User: Which surface does this nanobody cover on its target, a plasmid pRiA4b Orf3-like domain-containing protein from Streptosporangiaceae?

Target: MDTIHQLKVSLRGVQPVVWRRVHVASTANLWELHCIIQAAMGWENIHLHVFVKDWIEYGDNAKSGYDVTLARLLPKAGARLAYRYDFGDRWDHDIEVEKIHRPAKNVAYPRCSAGGRACPPEDSGGRALSGSAACP

Starting nanobody: QVQLQESGGGLVQPGGSLRLSCTASESLDNILRVGWYRQISGKERELVARITLVTDRTDYSDSVKGRFTITRDNTKNTVYLQMNSLKRGDTAVYYCNAVELSRRGITDIWGQGTQVTVSS

The two are predicted to dock like this:
């Protein structure tokens, strides 16, 4: 039975805080998470990215994120993951597992359920996050 | 490619302090983490302390925990290792390592090393 990771994704060092709450299948890998964050932030996946957990870097030109699921990497509420997008501008994010829950009946996942403030030049909104143009 | 220059090594009495500096030739923007390693004569190079520049989280070997502190100053492109309560067993060549991510992949960059000698 699949569970859902409810993640709070916050852009570090920006005031007022830019953040999104996303609901992602626990079986999602880190590449899928990257695409979900891109869609939630309204970005086009045109820069390098990396996730950092426990001194291991996953992502573009690093350890492959395709083989690592949220369930394995972030197994319980309170688990944290760092995410950097765009090494020139260094958009650093803190990702926290708020809870792990069962899928709601008749709800599409992945999903962004809440957020604050628009991201700089690239917009996003609260909606189902299936299939970004940047991440088929 | 980023180059690293260590400084701050030298001779010190047991119980004394030194601060090592690792200065990068360029901005730390593409550096994911920095670590201090040491090579005690006749032994393999070992991790002493490291900092991820993505979150500023730090990690220390058990032998230096509580005595050494790693910090960074982005305005100077420098990472420091403050070494307090030095012991004879801390005598080693200390190397700075930076892990850089670029389009070409992950590259380990090493400094030339700086000697720390704890002797009475």
């Amino acid at each position: 039975m699949d569970t859902i990771h409810q993640l709070k994704v916050s852009l570090r060092g920006v005031q007022p805080v830019v953040w999104r709450r996303v609901h992602v299948a626990s079986t999602a890998n880190l590449w899928e998470l990257h695409c979900i964050i891109q869609a939630a932030m309204g970005w086009e996946n045109i820069h390098l990215h990396v996730f950092v957990k426990d001194w291991i870097e996953y992502g573009d030109n690093a350890k492959s994120g395709y083989d690592v699921t949220l369930a394995r990497l972030l197994p319980k509420a309170g688990a944290r993951l760092a995410y950097r997008y765009d090494f020139g501008d260094r958009w650093d994010h803190d990702i926290e597992v708020e809870k792990i829950h069962r899928p709601a009946k008749n709800v599409a996942y992945p999903r962004c359920s809440a957020g604050g403030r628009a991201c700089p030049p690239e917009d996003s909104g609260g909606r189902a996050l299936s299939g970004s143009a940047a991440c088929p | 490619q980023v180059q690293l220059q260590e400084s701050g090594g030298g001779l010190v009495q047991p119980g004394g302090s030194l601060r090592l500096s690792c200065t990068a030739s360029e901005s730390l923007d593409n550096i994911l983490r920095v670590g201090w390693y040491r090579q005690i004569s006749g032994k393999e190079r070992e991790l002493v302390a490291r900092i991820t520049l993505v979150t500023d989280r730090t990690d220390y070997s058990d032998s230096v925990k509580g005595r050494f502190t790693i910090t960074r100053d982005n305005t100077k492109n420098t990472v420091y290792l403050q070494m307090n309560s030095l012991k004879r067993g801390d005598t080693a060549v200390y190397y700075c390592n930076a892990v850089e991510l670029s389009r070409r992949g992950i590259t380990d960059i090493w400094g030339q090393g700086t000697q720390v000698t704890v002797s009475s």

Expert: It covers a patch of strands and adjoining loops, where the target's hydrophobic Val52, Trp55 and Phe87 lie among charged residues such as Glu57, Arg84 and Arg90. Numbering is sequential along each chain, not by an antibody scheme. Every structure and binding outcome here comes from computation, not experiment.

User: In the binder's CDR3, Ser102 makes a backbone hydrogen bond to target Asn61. What does Ser102 to Thr do?

Expert: Predicted binding is essentially unchanged, so the baseline stays. Thr keeps the backbone bond, which probably takes little notice of an added methyl group.

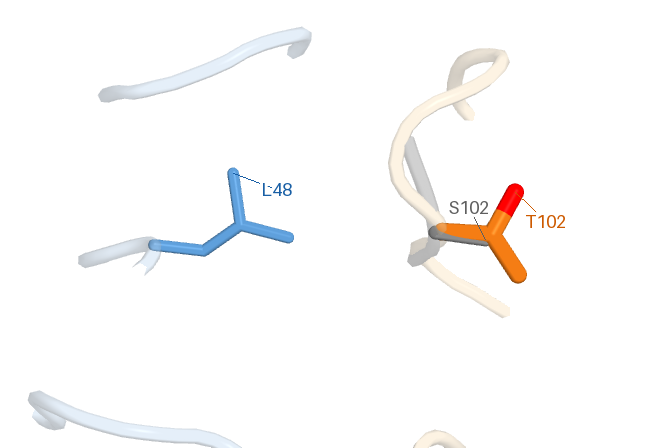
Ser102 to Thr near target Leu48, with the old side chain gray, the new one orange and the target blue. Dashes in these pictures mark polar contacts in a single prediction; the text counts only contacts that most of the models share.

User: Asp59 in CDR2 rests against target Trp55. What about Asp59 to Trp?

Expert: Predicted affinity falls sharply, and the swap is dropped. The model cannot place this variant reliably. The large ring may not fit, or the acid may be needed.

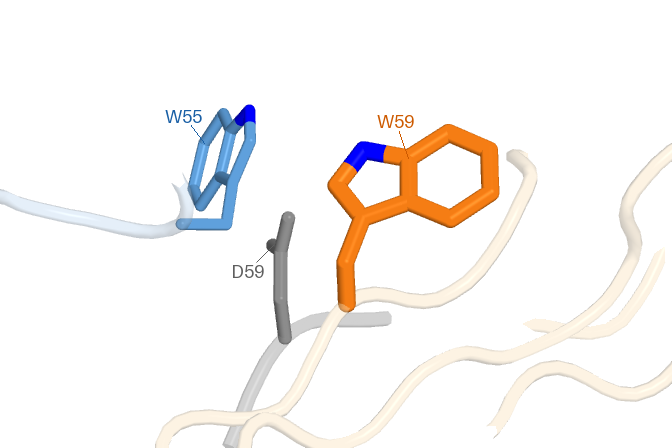
Asp59 to Trp beside target Trp55.

User: Arg57 in CDR2 forms a salt bridge with target Asp54. How does Arg57 to Trp fare?

Expert: Predicted binding is improved, and this becomes the baseline. Trp lies against target Arg80, Leu81 and Ala82. Binder Val54 also gains contact with target Ala82 and Arg84, and binder Thr55 makes a backbone hydrogen bond to target Arg12. Broader packing seems to outweigh the lost salt bridge.

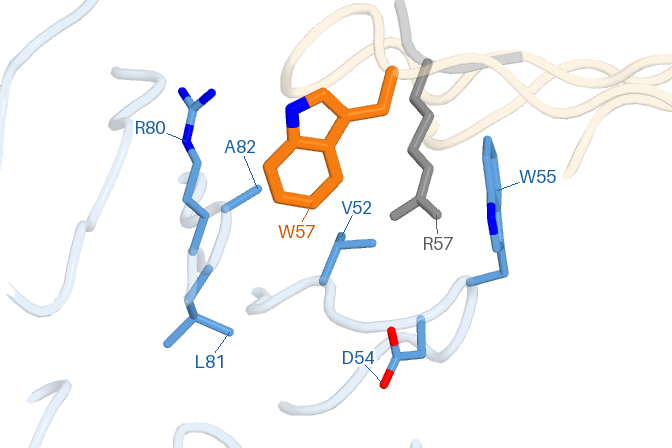
Arg57 to Trp among target Asp54, Trp55, Arg80, Leu81 and Ala82.

User: Asp29 in CDR1 has a backbone hydrogen bond to target Arg84 and sits against target Arg90 in a salt bridge. And Asp29 to Asn?

Expert: The predicted effect is about neutral, so Asp stays. Asn keeps the backbone bond and the packing, and its hydrogen bond to Arg90 may make up for the missing charge.

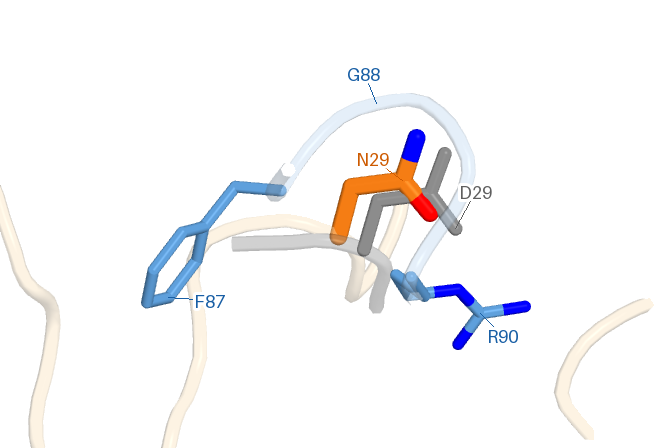
Asp29 to Asn with target Phe87, Gly88 and Arg90.

User: Thr107 in CDR3 has no lasting contact with the target. Does Thr107 to Ser matter?

Expert: Predicted affinity hardly moves, and the baseline holds. Ser makes no lasting contact either, which is probably why.

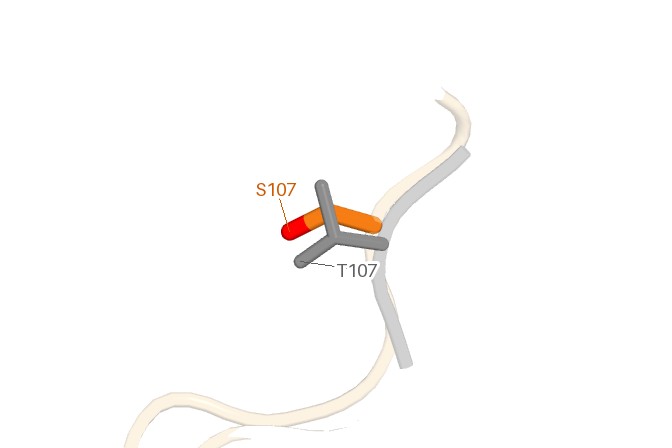
Thr107 to Ser, with no target residue near enough to show.

User: Thr52 in CDR2 touches target Trp55. What follows from Thr52 to Gln?

Expert: Predicted affinity rises, and Gln52 joins the baseline. It still touches Trp55, reaches target Val52 and hydrogen-bonds to target Glu57, suggesting that its length lets it both pack and find a polar partner. Binder Arg33, Thr55 and Trp57 gain packing, while binder Asp29 and Val54 give up some contacts.

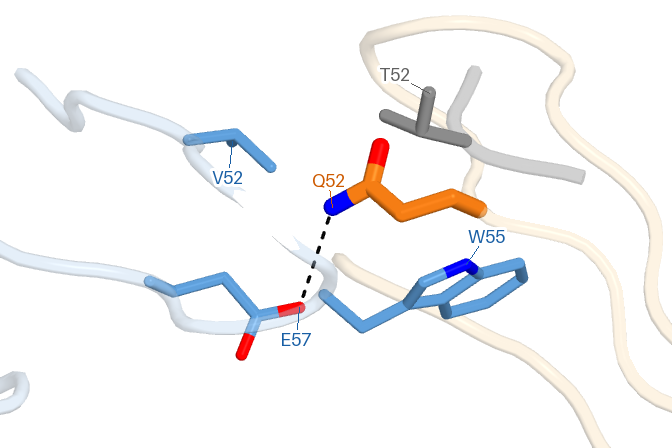
Thr52 to Gln with target Val52, Trp55 and Glu57.

User: Leu53 in CDR2 makes a backbone hydrogen bond to target Arg84. What about Leu53 to Ile?

Expert: Predicted binding is reduced, so Leu stays. Ile only grazes Arg84, and binder Leu101 loses target Ala62, although binder Asp29 regains its bond to Arg84. Branching close to the backbone may disturb the loop's hydrogen-bond geometry.

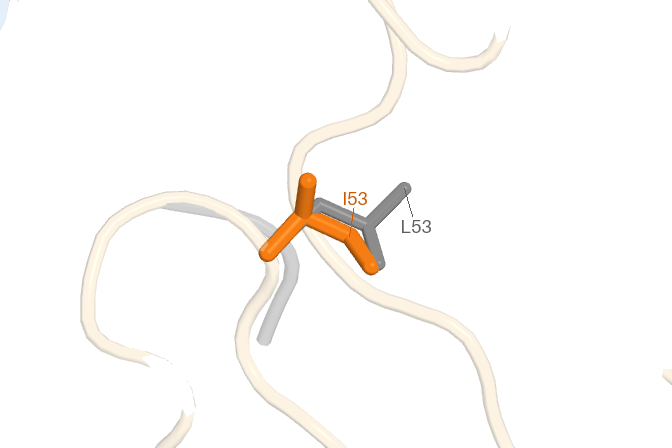
Leu53 to Ile, with no target residue within drawing range.

User: Arg50 in CDR2 leans on target Trp55. How does Arg50 to Tyr come out?

Expert: The swap is computed to be strongly unfavorable and is discarded. No dependable bound arrangement emerges. Arginine can lay its positive charge against an aromatic ring, and losing that attraction is one possible cause.

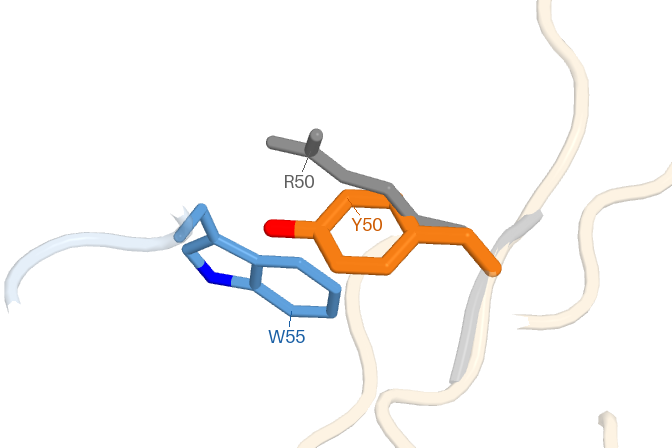
Arg50 to Tyr, overlaid on the earlier design's pose, beside target Trp55.

User: The next step pairs Ser102 to Thr with Ile106 to Lys in CDR3. Ser102 has its backbone bond to target Asn61, and Ile106 touches target Ala62. What happens?

Expert: The predicted effect is positive, and both swaps enter the baseline. Both contacts survive, and Lys106 adds a salt bridge to target Glu57. Thr102 alone was neutral on an earlier baseline, so Lys is the likelier contributor, though it is never tested alone. The gain comes despite binder Trp57 and Leu101 losing some packing, and framework Arg72 nearing the like-charged target Arg90.

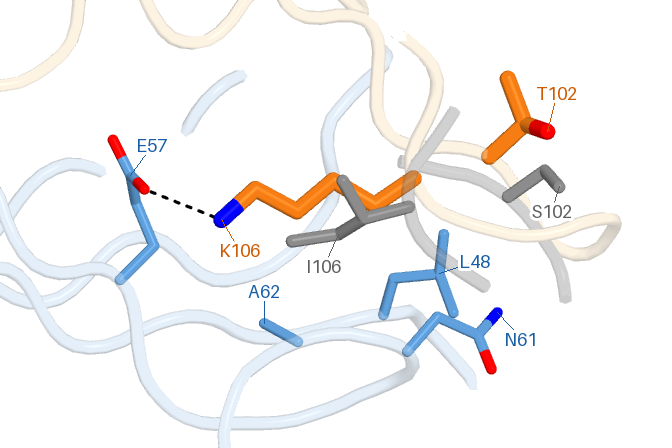
Ile106 to Lys and Ser102 to Thr with target Leu48, Glu57, Asn61 and Ala62.

User: Arg33 in CDR1 lies against target Glu57 in a salt bridge, and binder Asp59 touches target Trp55. What about Arg33 to Trp with Asp59 to Tyr?

Expert: By the model, this variant is far less likely to bind, and neither swap is kept. Its position on the target is uncertain. Removing the salt bridge and replacing Asp59 could each hurt, and this step cannot separate them.

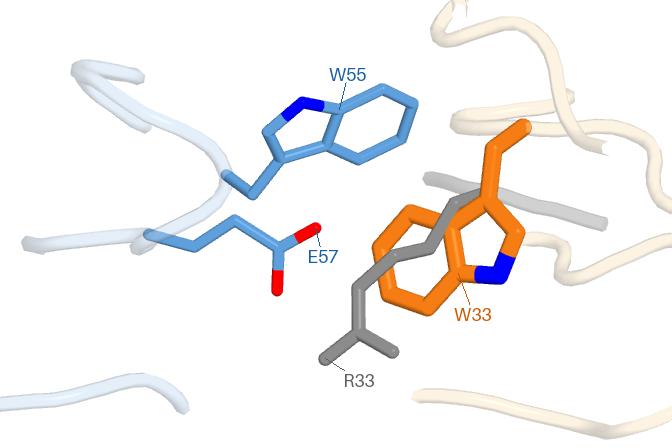
Arg33 to Trp with target Trp55 and Glu57.

User: And Asp59 to Leu alone, at that same contact with target Trp55?

Expert: Predicted affinity falls steeply, so Asp remains. Leu still touches Trp55, so the contacts do not explain the loss. Every replacement tried here removes the acid, which might help position a neighbor such as binder Arg50.

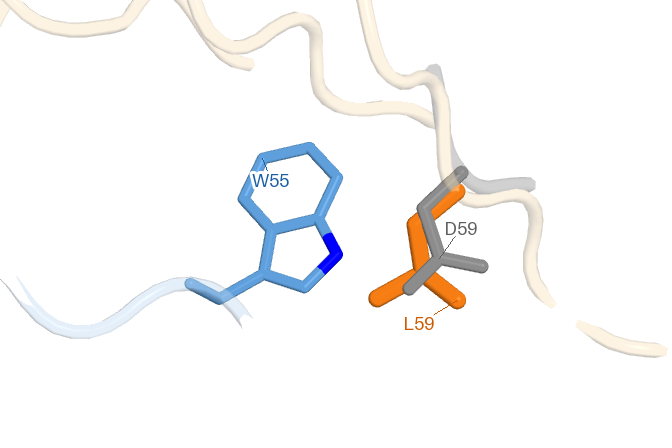
Asp59 to Leu beside target Trp55.

User: Binder Asp29 now has only its salt bridge to target Arg90. What does Asp29 to Asn do on this baseline?

Expert: Predicted binding is again about unchanged, and the swap is left out. Asn rests against Arg90 and hydrogen-bonds to it, apparently a fair exchange for the charge pair.

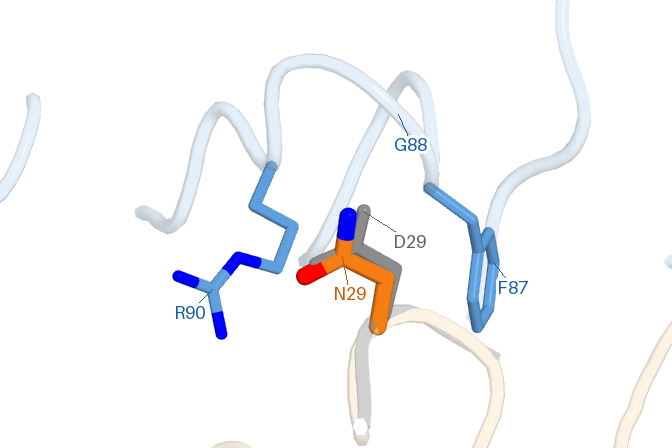
Asp29 to Asn near target Phe87, Gly88 and Arg90.

User: Binder Leu53 has its backbone bond to target Arg84. Arg103 in CDR3 hydrogen-bonds to the backbone of target Ile46, touches target Leu48 and makes a backbone bond to target Asn61. What about Leu53 to Arg with Arg103 to Phe?

Expert: The predicted effect is strongly negative, and the baseline stands. The model finds no trustworthy placement. Phe cannot make arginine's side-chain hydrogen bond, and Arg53 brings positive charge toward target Arg84, so either or both may be responsible.

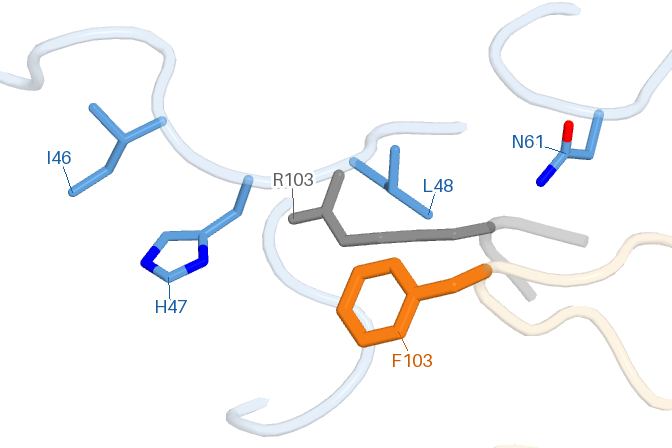
Arg103 to Phe with target Ile46, His47, Leu48 and Asn61.

User: In CDR2, Arg50 lies against target Trp55, which binder Thr58 only brushes. How do Arg50 to Val and Thr58 to Leu fare together?

Expert: Predicted binding is greatly reduced, and both are dropped. Neither new residue stays in touch with the target. Despite some new packing elsewhere, binder Leu32, Arg33 and Leu53 lose contacts. A need for Arg50 would fit the Tyr result too, but Leu58 may share the blame.

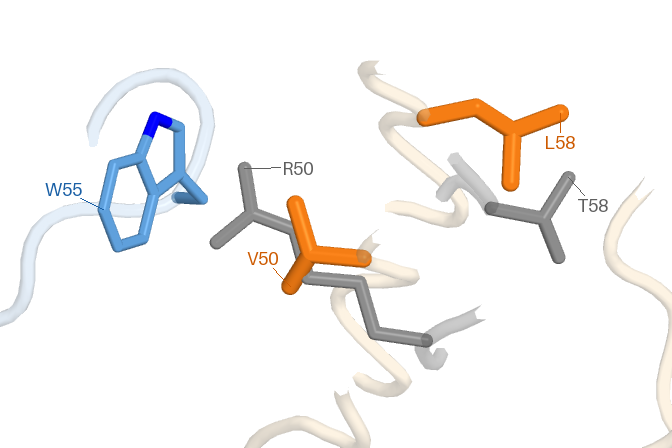
Arg50 to Val and Thr58 to Leu with target Trp55.

User: Val54 in CDR2 nestles against target Val52 and Arg84, with a backbone bond to target Arg12. What does Val54 to Gln do?

Expert: It is computed to be unfavorable, so Val stays. Gln keeps Arg12 and Arg84 and hydrogen-bonds to target Asp92, but leaves target Val52. Binder Gln52 loses its bond to target Glu57, and binder Leu32 and Arg33 lose packing, while binder Asp29 and Leu101 gain contacts. The new bond apparently cannot repay the disturbed fit.

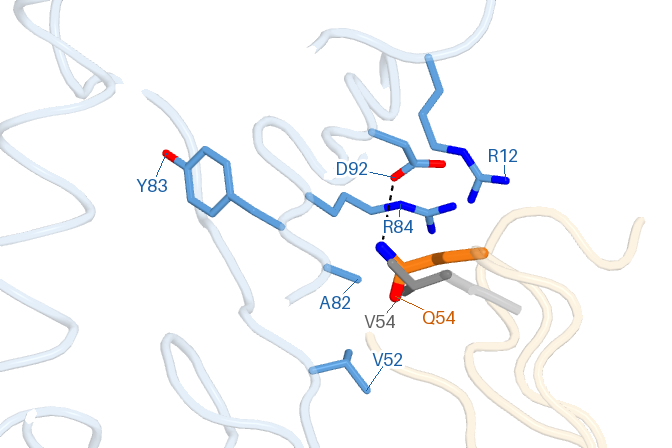
Val54 to Gln among target Arg12, Val52, Ala82, Arg84 and Asp92.

User: Arg104 in CDR3 skims target Asn61. What about Arg104 to Ala?

Expert: Predicted affinity stays roughly level, and the baseline is retained. Ala skims Asn61 too, suggesting that the long side chain adds little.

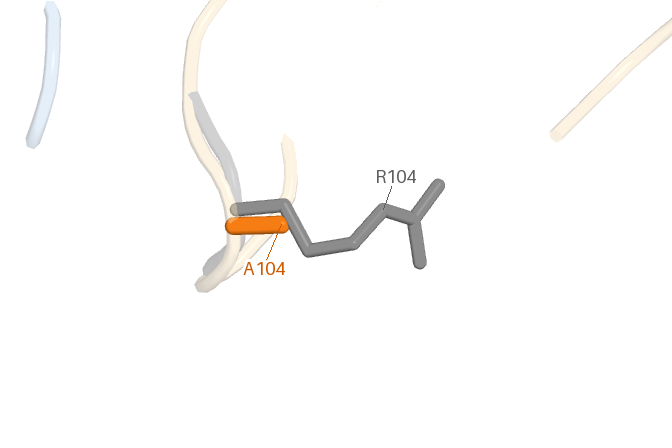
Arg104 to Ala, with no target residue close enough to appear.

User: Which design is best overall?

Expert: The one carrying Thr52 to Gln, Arg57 to Trp, Ser102 to Thr and Ile106 to Lys. Its predicted binding is greatly improved over the start, and its interface is modelled with confidence.

Final nanobody: QVQLQESGGGLVQPGGSLRLSCTASESLDNILRVGWYRQISGKERELVARIQLVTDWTDYSDSVKGRFTITRDNTKNTVYLQMNSLKRGDTAVYYCNAVELTRRGKTDIWGQGTQVTVSS

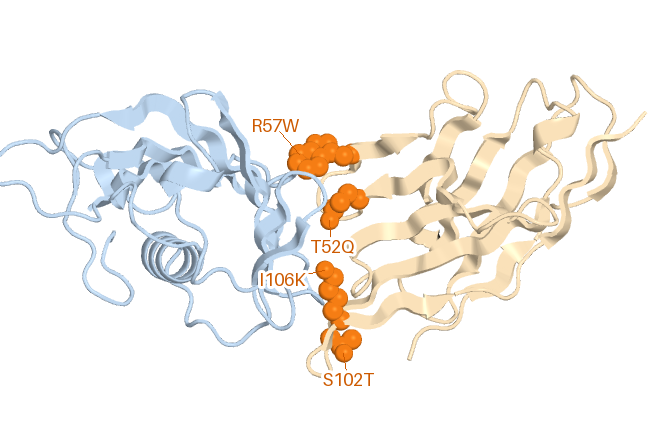
The whole final complex, with the target pale blue, the binder pale orange and the changed side chains as orange spheres.

User: What does this target want from a binder?

Expert: The predictions favor surrounding target Glu57 with positive or hydrogen-bonding partners: binder Arg33, Gln52 and Lys106. Around target Trp55, they favor binder Arg50 and Asp59, plus a large aromatic at 57, which in the final model has shifted onto target Lys53 and Trp55.

They also favor keeping binder Leu53 for its backbone bond to target Arg84, and the compact, hydrophobic Val54 against target Val52. Binder Leu32 and Leu101 cover target Phe87, and binder Arg103 links target Ile46 and Asn61, though none of these is tested alone. Binder positions 29, 102, 104 and 107 tolerate the swaps tried.

The predictions argue against aromatic or aliphatic replacements at binder positions 50 and 59, branching near the backbone at 53, and a longer polar side chain at 54.